The target was a STAS/SEC14 domain-containing protein from Maribacter.

Target sequence: MPVELTPRLQKDHLKIVLTGQRTLGQEGQEGIRIWTEITRLCEASNMNQILVRSKIEGRIPPSSMFEVAEAIDKLSFGKDFKIAGVGSNQIEYANLTFFENCASRLNYKIKLFLSESEALKWLLKKSH

Starting nanobody, numbered sequentially along the chain: QVQLVESGGGSVQAGGSLRLSCAASGVTFSDYAMGWFRQAPGKQREFVAAIRRGGSGTYYADSVKGRFTITRDNAKNTMYLQMDSLKPEDTAVYYCNAFILPPGEPLEEYWGQGTQVTVSS

Structure prediction before any mutation:
């Protein structure tokens, strides 16, 4: 199953569940497609607080992760957005950790968590 | 029944301009976010531009930024894509897209049939 995105609009955030298997050799393109779609959904729902629970299987090469982070920056994504990520397996948690480091250099408010409850506490807390 | 109908496609020389229109029926147009996608032969469909349901925000793919302008006229249930400084790599079928994500509901999404844009050297 290729990577699929399931959105649900909640009262105070947009919940995104990612599932499926990364396609070998297309991991960067898949990532860009997913984040372009998240941007569209945020704009359509007027949401700037996003919870992403990732259950994706498979590794993503570091060069592809950098490509995804750069594409997000070019889409103007995240300047007003706050993103909490939850990895559902060890490989995806490692992928998200690397992505968090790349995205933090672009001044996005992104943080990775092991549990959804902790992610929501951080996500819905007002800045400072 | 929801329908999106694109128009305004055609052939132009590089450096030329075209204006695409997307007329919507069967929906309350102002409730929907709108956008344009394109697909060249043998390639995946790619994002071009999007506009918020109230018209207050736009965003563009990097490859078209500064050359393309998306607008909407909610009174006419129509969205537009002004394409200036066209290049041969802009050649594609252009698709109109509308969607809404109601609270607690699945994504509701609609596509037009597409309109051909051909840019020759």
């Amino acid at each position: 199953m290729p990577v699929e995105l399931t959105p649900r609009l909640q009262k105070d955030h947009l919940k995104i569940v990612l599932t499926g298997q990364r396609t070998l050799g297309q991991e960067g393109q898949e990532g860009i497609r997913i984040w372009t779609e998240i941007t569209r959904l945020c704009e359509a729902s007027n949401m700037n607080q996003i919870l992403v629970r990732s259950k994706i299987e498979g590794r993503i090469p570091p060069s592809s992760m950098f490509e995804v982070a750069e594409a997000i920056d070019k889409l103007s994504f995240g300047k007003d957005f706050k993103i909490a990520g939850v990895g559902s397996n060890q490989i995806e948690y490692a992928n998200l950790t690397f992505f968090e480091n790349c995205a933090s250099r672009l001044n996005y408010k992104i943080k990775l968590f092991l549990s959804e409850s902790e992610a929501l506490k951080w996500l819905l807390k007002k800045s400072h | 029944q929801v329908q999106l109908v694109e128009s305004g496609g055609g052939s132009v020389q590089a450096g030329g301009s075209l204006r695409l229109s997307c007329a919507a029926s069967g929906v309350t147009f102002s409730d929907y976010a709108m956008g344009w996608f394109r697909q060249a032969p043998g390639k995946q469909r790619e994002f071009v531009a999007a506009i918020r349901r109230g018209g207050s925000g736009t965003y563009y793919a990097d490859s078209v930024k500064g050359r393309f302008t998306i607008t909407r006229d909610n009174a006419k249930n129509t969205m537009y894509l002004q394409m200036d400084s066209l290049k041969p790599e802009d050649t594609a079928v252009y698709y109109c897209n509308a969607f809404i994500l109601p609270p607690g509901e699945p994504l509701e999404e609609y596509w037009g049939q597409g309109t051909q844009v051909t840019v020759s050297s």

All structures and binding outcomes described here were predicted from models of the complex, and none was measured.

## Design 1: P103G

P103G, in the binder's CDR3, was predicted to diminish binding relative to the starting nanobody. Pro103 had rested against the target's Leu9, whereas the glycine variant could not be placed reliably. Glycine offers no side chain for packing and loosens the backbone, and either may have mattered. The starting sequence was kept.

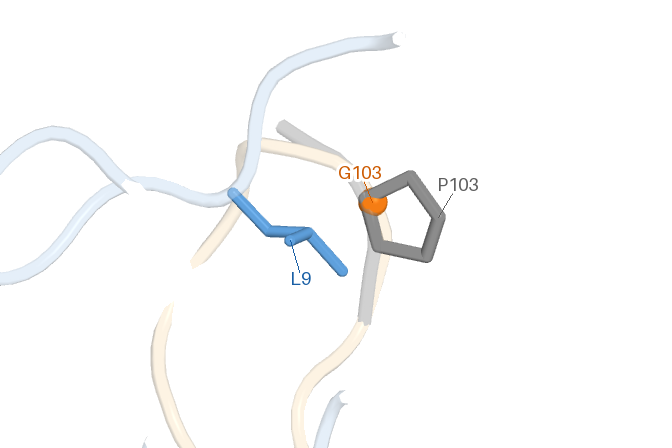
P103G is overlaid on the earlier design's pose near the target's Leu9, with the old side chain in gray, the new in orange and target residues in blue. Only one of the repeated predictions is pictured each time, with dashes for its possible hydrogen bonds; the description keeps to bonds found in a majority of the models.

## Design 2: P106V

With P106V, also in CDR3, predicted affinity fell below that of the start. Pro106 had lain against the target's Arg8, and with valine the model found no convincing binding mode. Valine is similar in size but lacks the ring that restrains the backbone, so proline may have been shaping the loop.

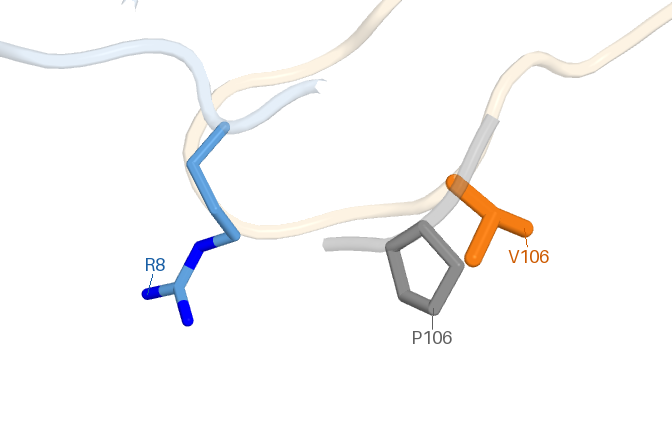
P106V is shown beside the target's Arg8.

## Design 3: E109D

The CDR3 substitution E109D ranked worse than the start. Glu109 had formed a salt bridge with the target's Arg40, despite the like charge of the target's Glu37 nearby. The aspartate variant's position was uncertain. Aspartate keeps the charge on a shorter side chain, which suggested that reach mattered.

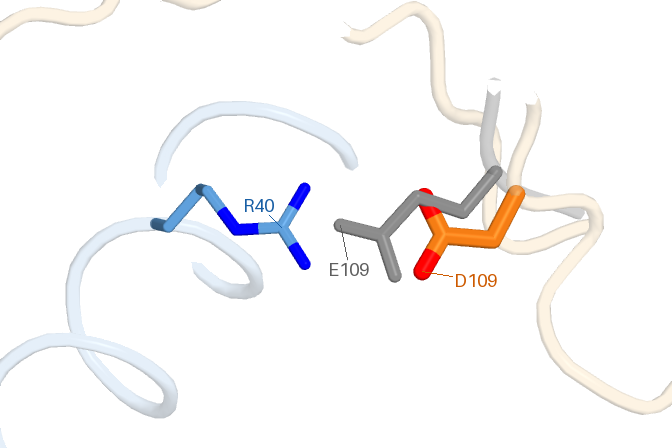
E109D is shown with the target's Arg40.

## Design 4: Y59L

Y59L, in CDR2, was predicted to boost binding and became the best design so far. Tyr59 had packed against Thr39, Arg40 and Glu43 on a target helix. Leucine kept Thr39 and Arg40, gave up Glu43 and reached the target's Leu75. A compact aliphatic group may have suited the methyl of threonine and the hydrocarbon stem of arginine better than the aromatic ring did.

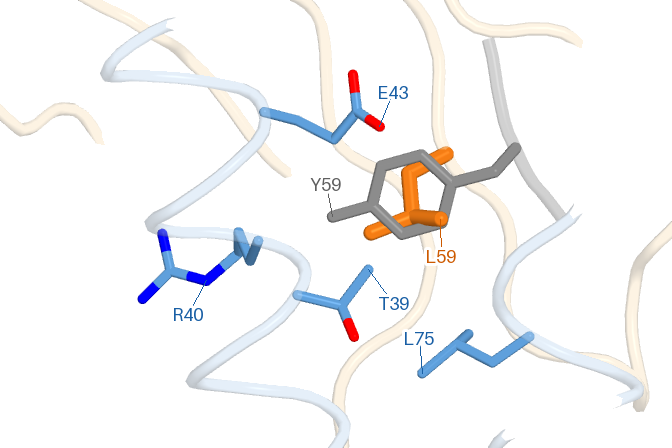
Y59L is shown among the target's Thr39, Arg40, Glu43 and Leu75.

## Design 5: L59P

Predicted affinity dropped sharply when L59P was applied to the Y59L design, and leucine was retained. Its packing against the target's Thr39, Arg40 and Leu75 gave way to a complex that could not be modeled with confidence. Proline has little reach and no backbone NH, so it may have both lost the packing and disturbed the binder's strand.

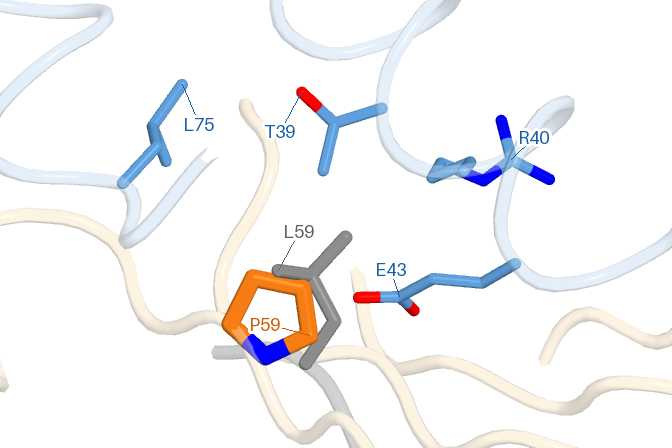
L59P is shown near the target's Thr39, Arg40, Glu43 and Leu75.

## Design 6: F99W

F99W, in CDR3, came out far behind the best design so far in the prediction. Phe99 had sat against Arg40, Leu41 and Ala44 of the target helix, while the tryptophan variant had no dependable placement. The broader, fused ring system was probably too bulky for this site.

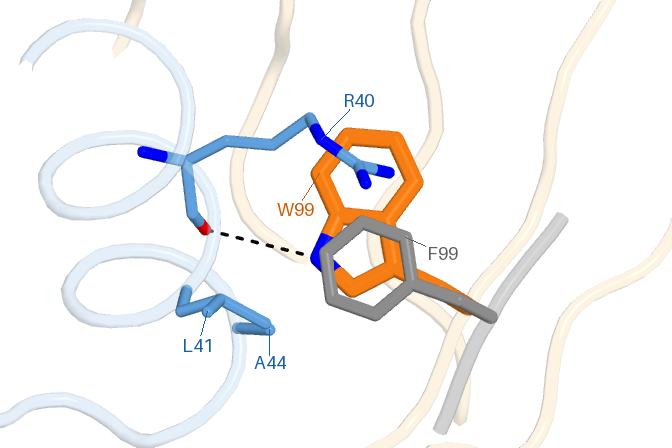
F99W is shown against the target's Arg40, Leu41 and Ala44.

## Design 7: P103H+E105Q

The CDR3 pair P103H+E105Q left predicted affinity about level with the Y59L design and was not carried forward. His103 preserved proline's packing on the target's Leu9 and added a hydrogen bond to the backbone of the target's Gln10. Glu105 had only grazed the target's Arg8, and Gln105 grazed both Pro7 and Arg8. Elsewhere, the binder's Leu59 lost touch with the target's Leu75. Gains and losses may have canceled, though the two substitutions could not be judged separately.

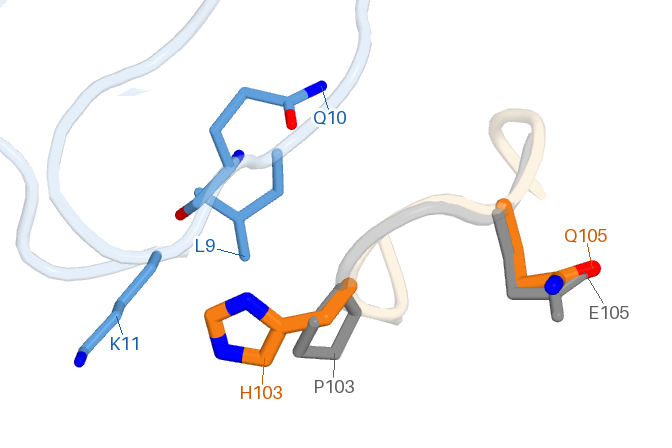
P103H+E105Q is shown with the target's Leu9, Gln10 and Lys11.

## Design 8: P106V

P106V, this time on the Y59L background, was expected to hurt binding severely. Again, proline's contact with the target's Arg8 gave way to an unresolved binding mode. The loss on both backgrounds strengthened the inference that a small hydrophobic side chain could not stand in for the ring.

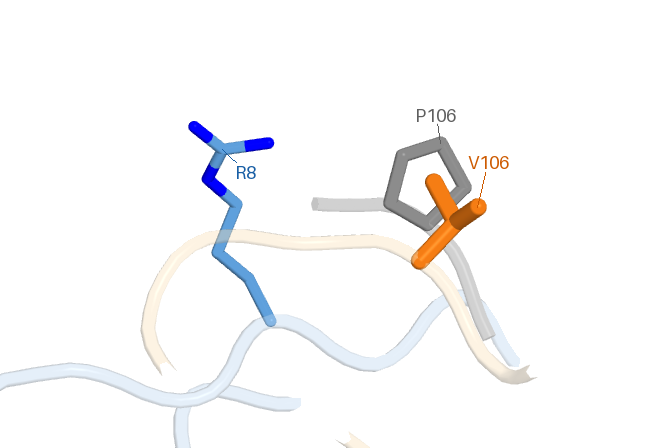
P106V, in the Y59L design, is shown next to the target's Arg8.

## Design 9: F99Y

F99Y ranked better than Y59L alone, making Y59L+F99Y the best design so far. Tyr99 packed against the same target residues as phenylalanine had: Arg40, Leu41 and Ala44. The contacts therefore did not explain the gain. Set beside the tryptophan result, it suggested that the site accepted a hydroxyl at the tip of the ring but not a wider ring.

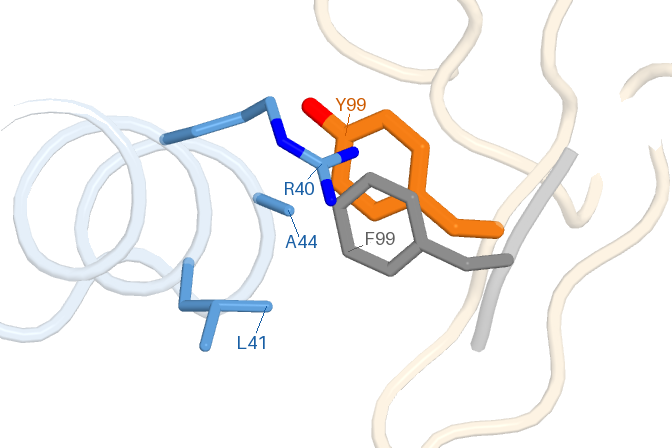
F99Y is shown with the target's Arg40, Leu41 and Ala44.

## Design 10: P106E

Adding P106E to Y59L+F99Y was predicted to diminish binding greatly. In that background Pro106 had only brushed the target's Arg8, and glutamate made no lasting contact with the target, despite its complementary charge. So large a loss from so light a contact pointed, as valine had, to a role for proline in holding the loop's shape.

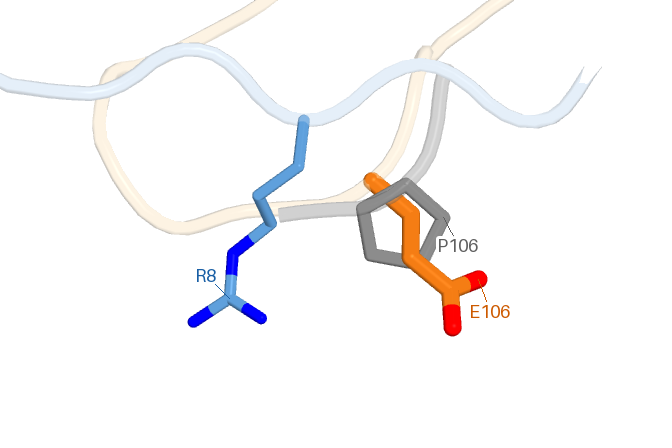
P106E is shown near the target's Arg8.

## Design 11: E105N

E105N, in CDR3, ranked far worse than the best design so far. Glu105 had made only glancing contact with the target's Pro7 and Arg8, and the asparagine variant yielded no trustworthy complex. These contacts did not account for the loss. Charge alone was an unlikely explanation, since neutral glutamine had been tolerated alongside P103H, but side-chain length may have mattered.

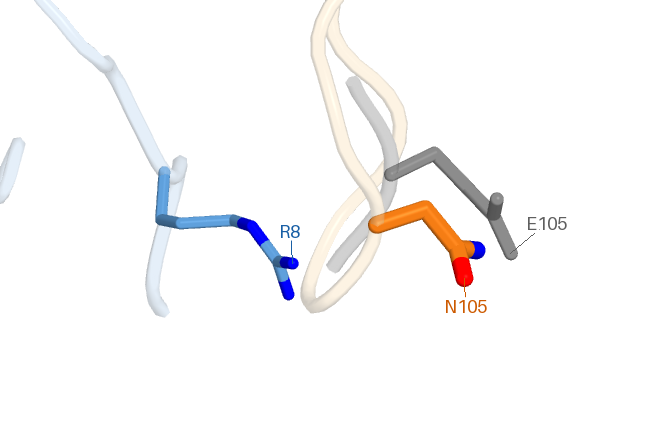
E105N is shown with the target's Arg8.

## Design 12: L101M

With L101M in CDR3, predicted affinity fell steeply from that of Y59L+F99Y. Leu101 had nestled against the target's Pro7 and Leu9, whereas the methionine variant could not be docked convincingly. Both side chains are hydrophobic, so the site seemed to favor leucine's branched shape over a longer, more flexible chain.

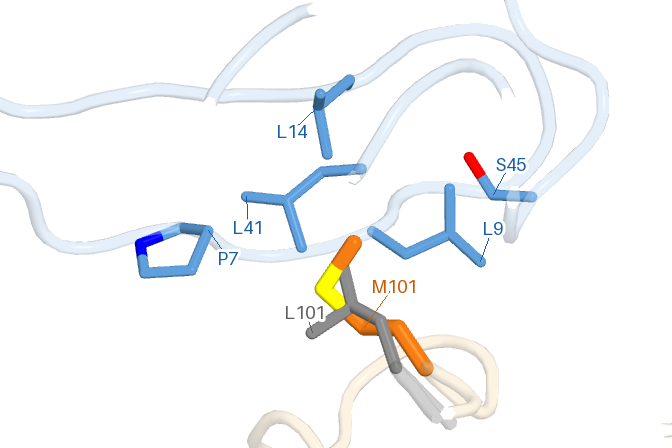
L101M is shown among the target's Pro7, Leu9, Leu14, Leu41 and Ser45.

## Design 13: E105F

E105F came out behind the best design so far in the prediction. Where Glu105 had skimmed the target's Pro7 and Arg8, phenylalanine skimmed only Arg8. The contacts said little about the decline, although an aromatic ring with almost nothing to pack against may have been poorly suited to this spot.

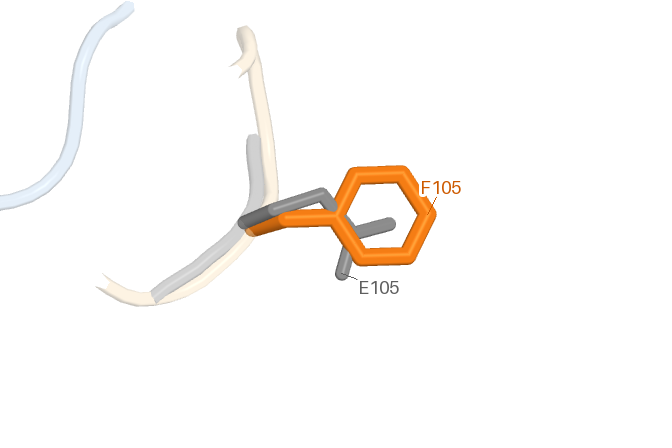
E105F is shown with no target residue close enough to be drawn.

## Design 14: A33P+L59I

A33P+L59I, which altered CDR1 and CDR2, was expected to hurt binding badly, and neither substitution was kept. Ala33 had lightly touched the target's Ala44, and Leu59 had packed against the target's Thr39 and Arg40. The variant's orientation on the target was uncertain. Proline might have strained the binder's backbone, or isoleucine's branch near the backbone might have spoiled the fit, but neither was tested alone.

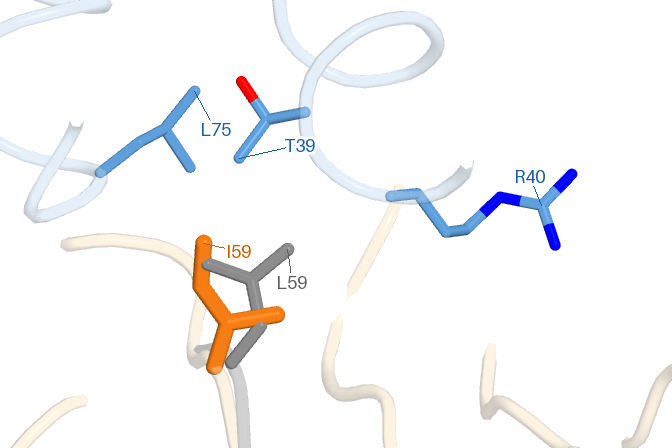
L59I is overlaid on the earlier design's pose beside the target's Thr39, Arg40 and Leu75.

## Design 15: P103L+G104D

Predicted affinity rose with the CDR3 pair P103L+G104D, which joined Y59L and F99Y in the best design so far. Pro103 had packed against the target's Leu9, and leucine lay against Gln10 and Lys11 instead. Asp104 preserved glycine's backbone-to-backbone hydrogen bond with the target's Leu9 and added a hydrogen bond to Gln10. The loop thus seemed to keep its anchor while extending along the target chain, though the gain could not be assigned to either substitution.

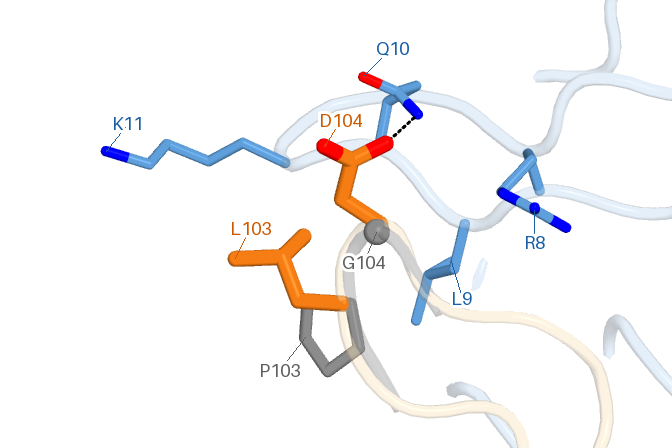
P103L+G104D is shown along the target's Arg8, Leu9, Gln10 and Lys11.

## Design 16: L101W

L101W was predicted to diminish binding substantially relative to the best design so far. Leucine had fitted against the target's Pro7 and Leu9, but no credible complex emerged with tryptophan. As with methionine, hydrophobicity was not enough, and the large ring probably crowded a site that demanded a particular shape.

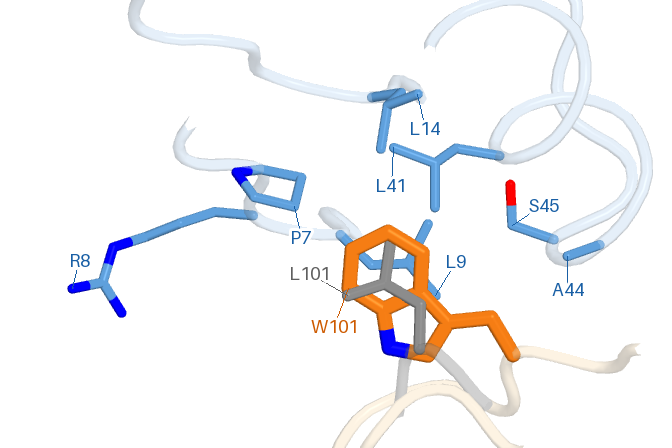
L101W is shown amid the target's Pro7, Arg8, Leu9, Leu14, Leu41, Ala44 and Ser45.

## Design 17: L107E

L107E, in CDR3, ranked far worse than the best design so far and was dropped. Leu107 had lain at the fringe of the target's Pro7, Glu37 and Leu41. Glutamate lost those light contacts and put a negative charge near Glu37, so repulsion was a likely cause. The binder's Leu103 gained packing against the target's Leu9, which did not make up the loss.

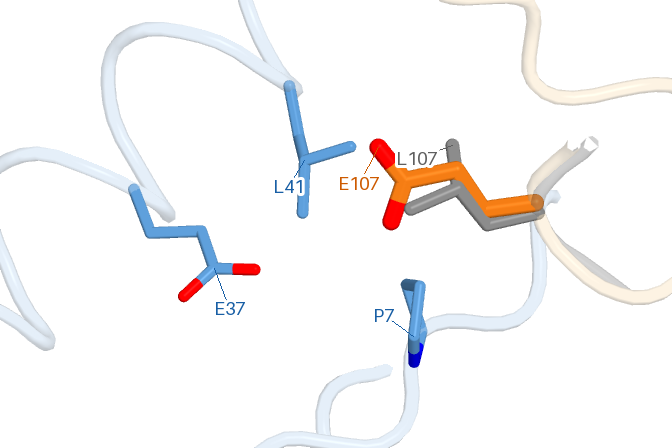
L107E is shown near the target's Pro7, Glu37 and Leu41.

## The final design

The best design overall carried Y59L+F99Y+P103L+G104D. It came out far ahead of the starting nanobody in the prediction, and its interface was modeled with confidence.

Final sequence: QVQLVESGGGSVQAGGSLRLSCAASGVTFSDYAMGWFRQAPGKQREFVAAIRRGGSGTLYADSVKGRFTITRDNAKNTMYLQMDSLKPEDTAVYYCNAYILPLDEPLEEYWGQGTQVTVSS

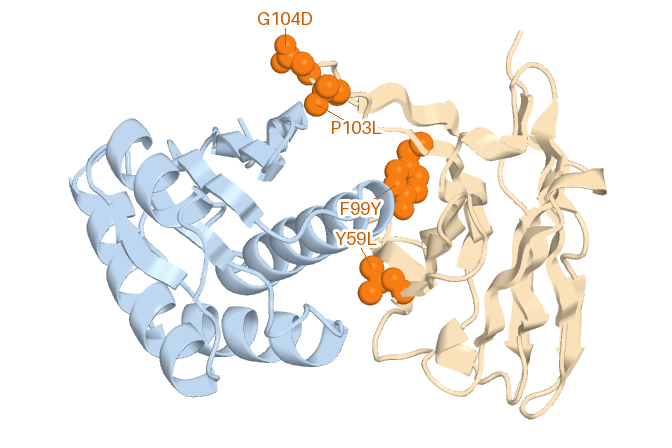
The final complex is shown with the target in pale blue, the binder in pale orange and the side chains that differ from the start as orange spheres.

## What the predictions favored

The predictions favored a binder that surrounded the target's Arg40 and its helix. The binder's Phe37, Phe47, Leu59 and Tyr99 packed against this arginine, while Asn97 supplied a hydrogen bond and Glu109 a salt bridge. Leucine did best at position 59, tyrosine did best at 99, and glutamate was preferred to the shorter aspartate at 109. Nearby, the binder's Arg52 paired with the target's Glu43 and hydrogen-bonded to Asn46, while its Asp62 and Lys65 met the target's Lys74. These three residues, like Phe37, Phe47 and Asn97, were never varied.

Along the target's stretch from Pro7 to Lys11, the models favored a CDR3 with a branched leucine at 101, a backbone hydrogen bond from 104 to the target's Leu9, and proline at 106. Leu103 and Asp104 together extended the contact to the target's Gln10 and Lys11. Nothing tried at 105 improved on glutamate.

The predictions argued against tryptophan at binder positions 99 and 101, methionine at 101, proline at 59, glycine at 103, replacing Pro106, and placing a negative charge at 107 beside the target's Glu37.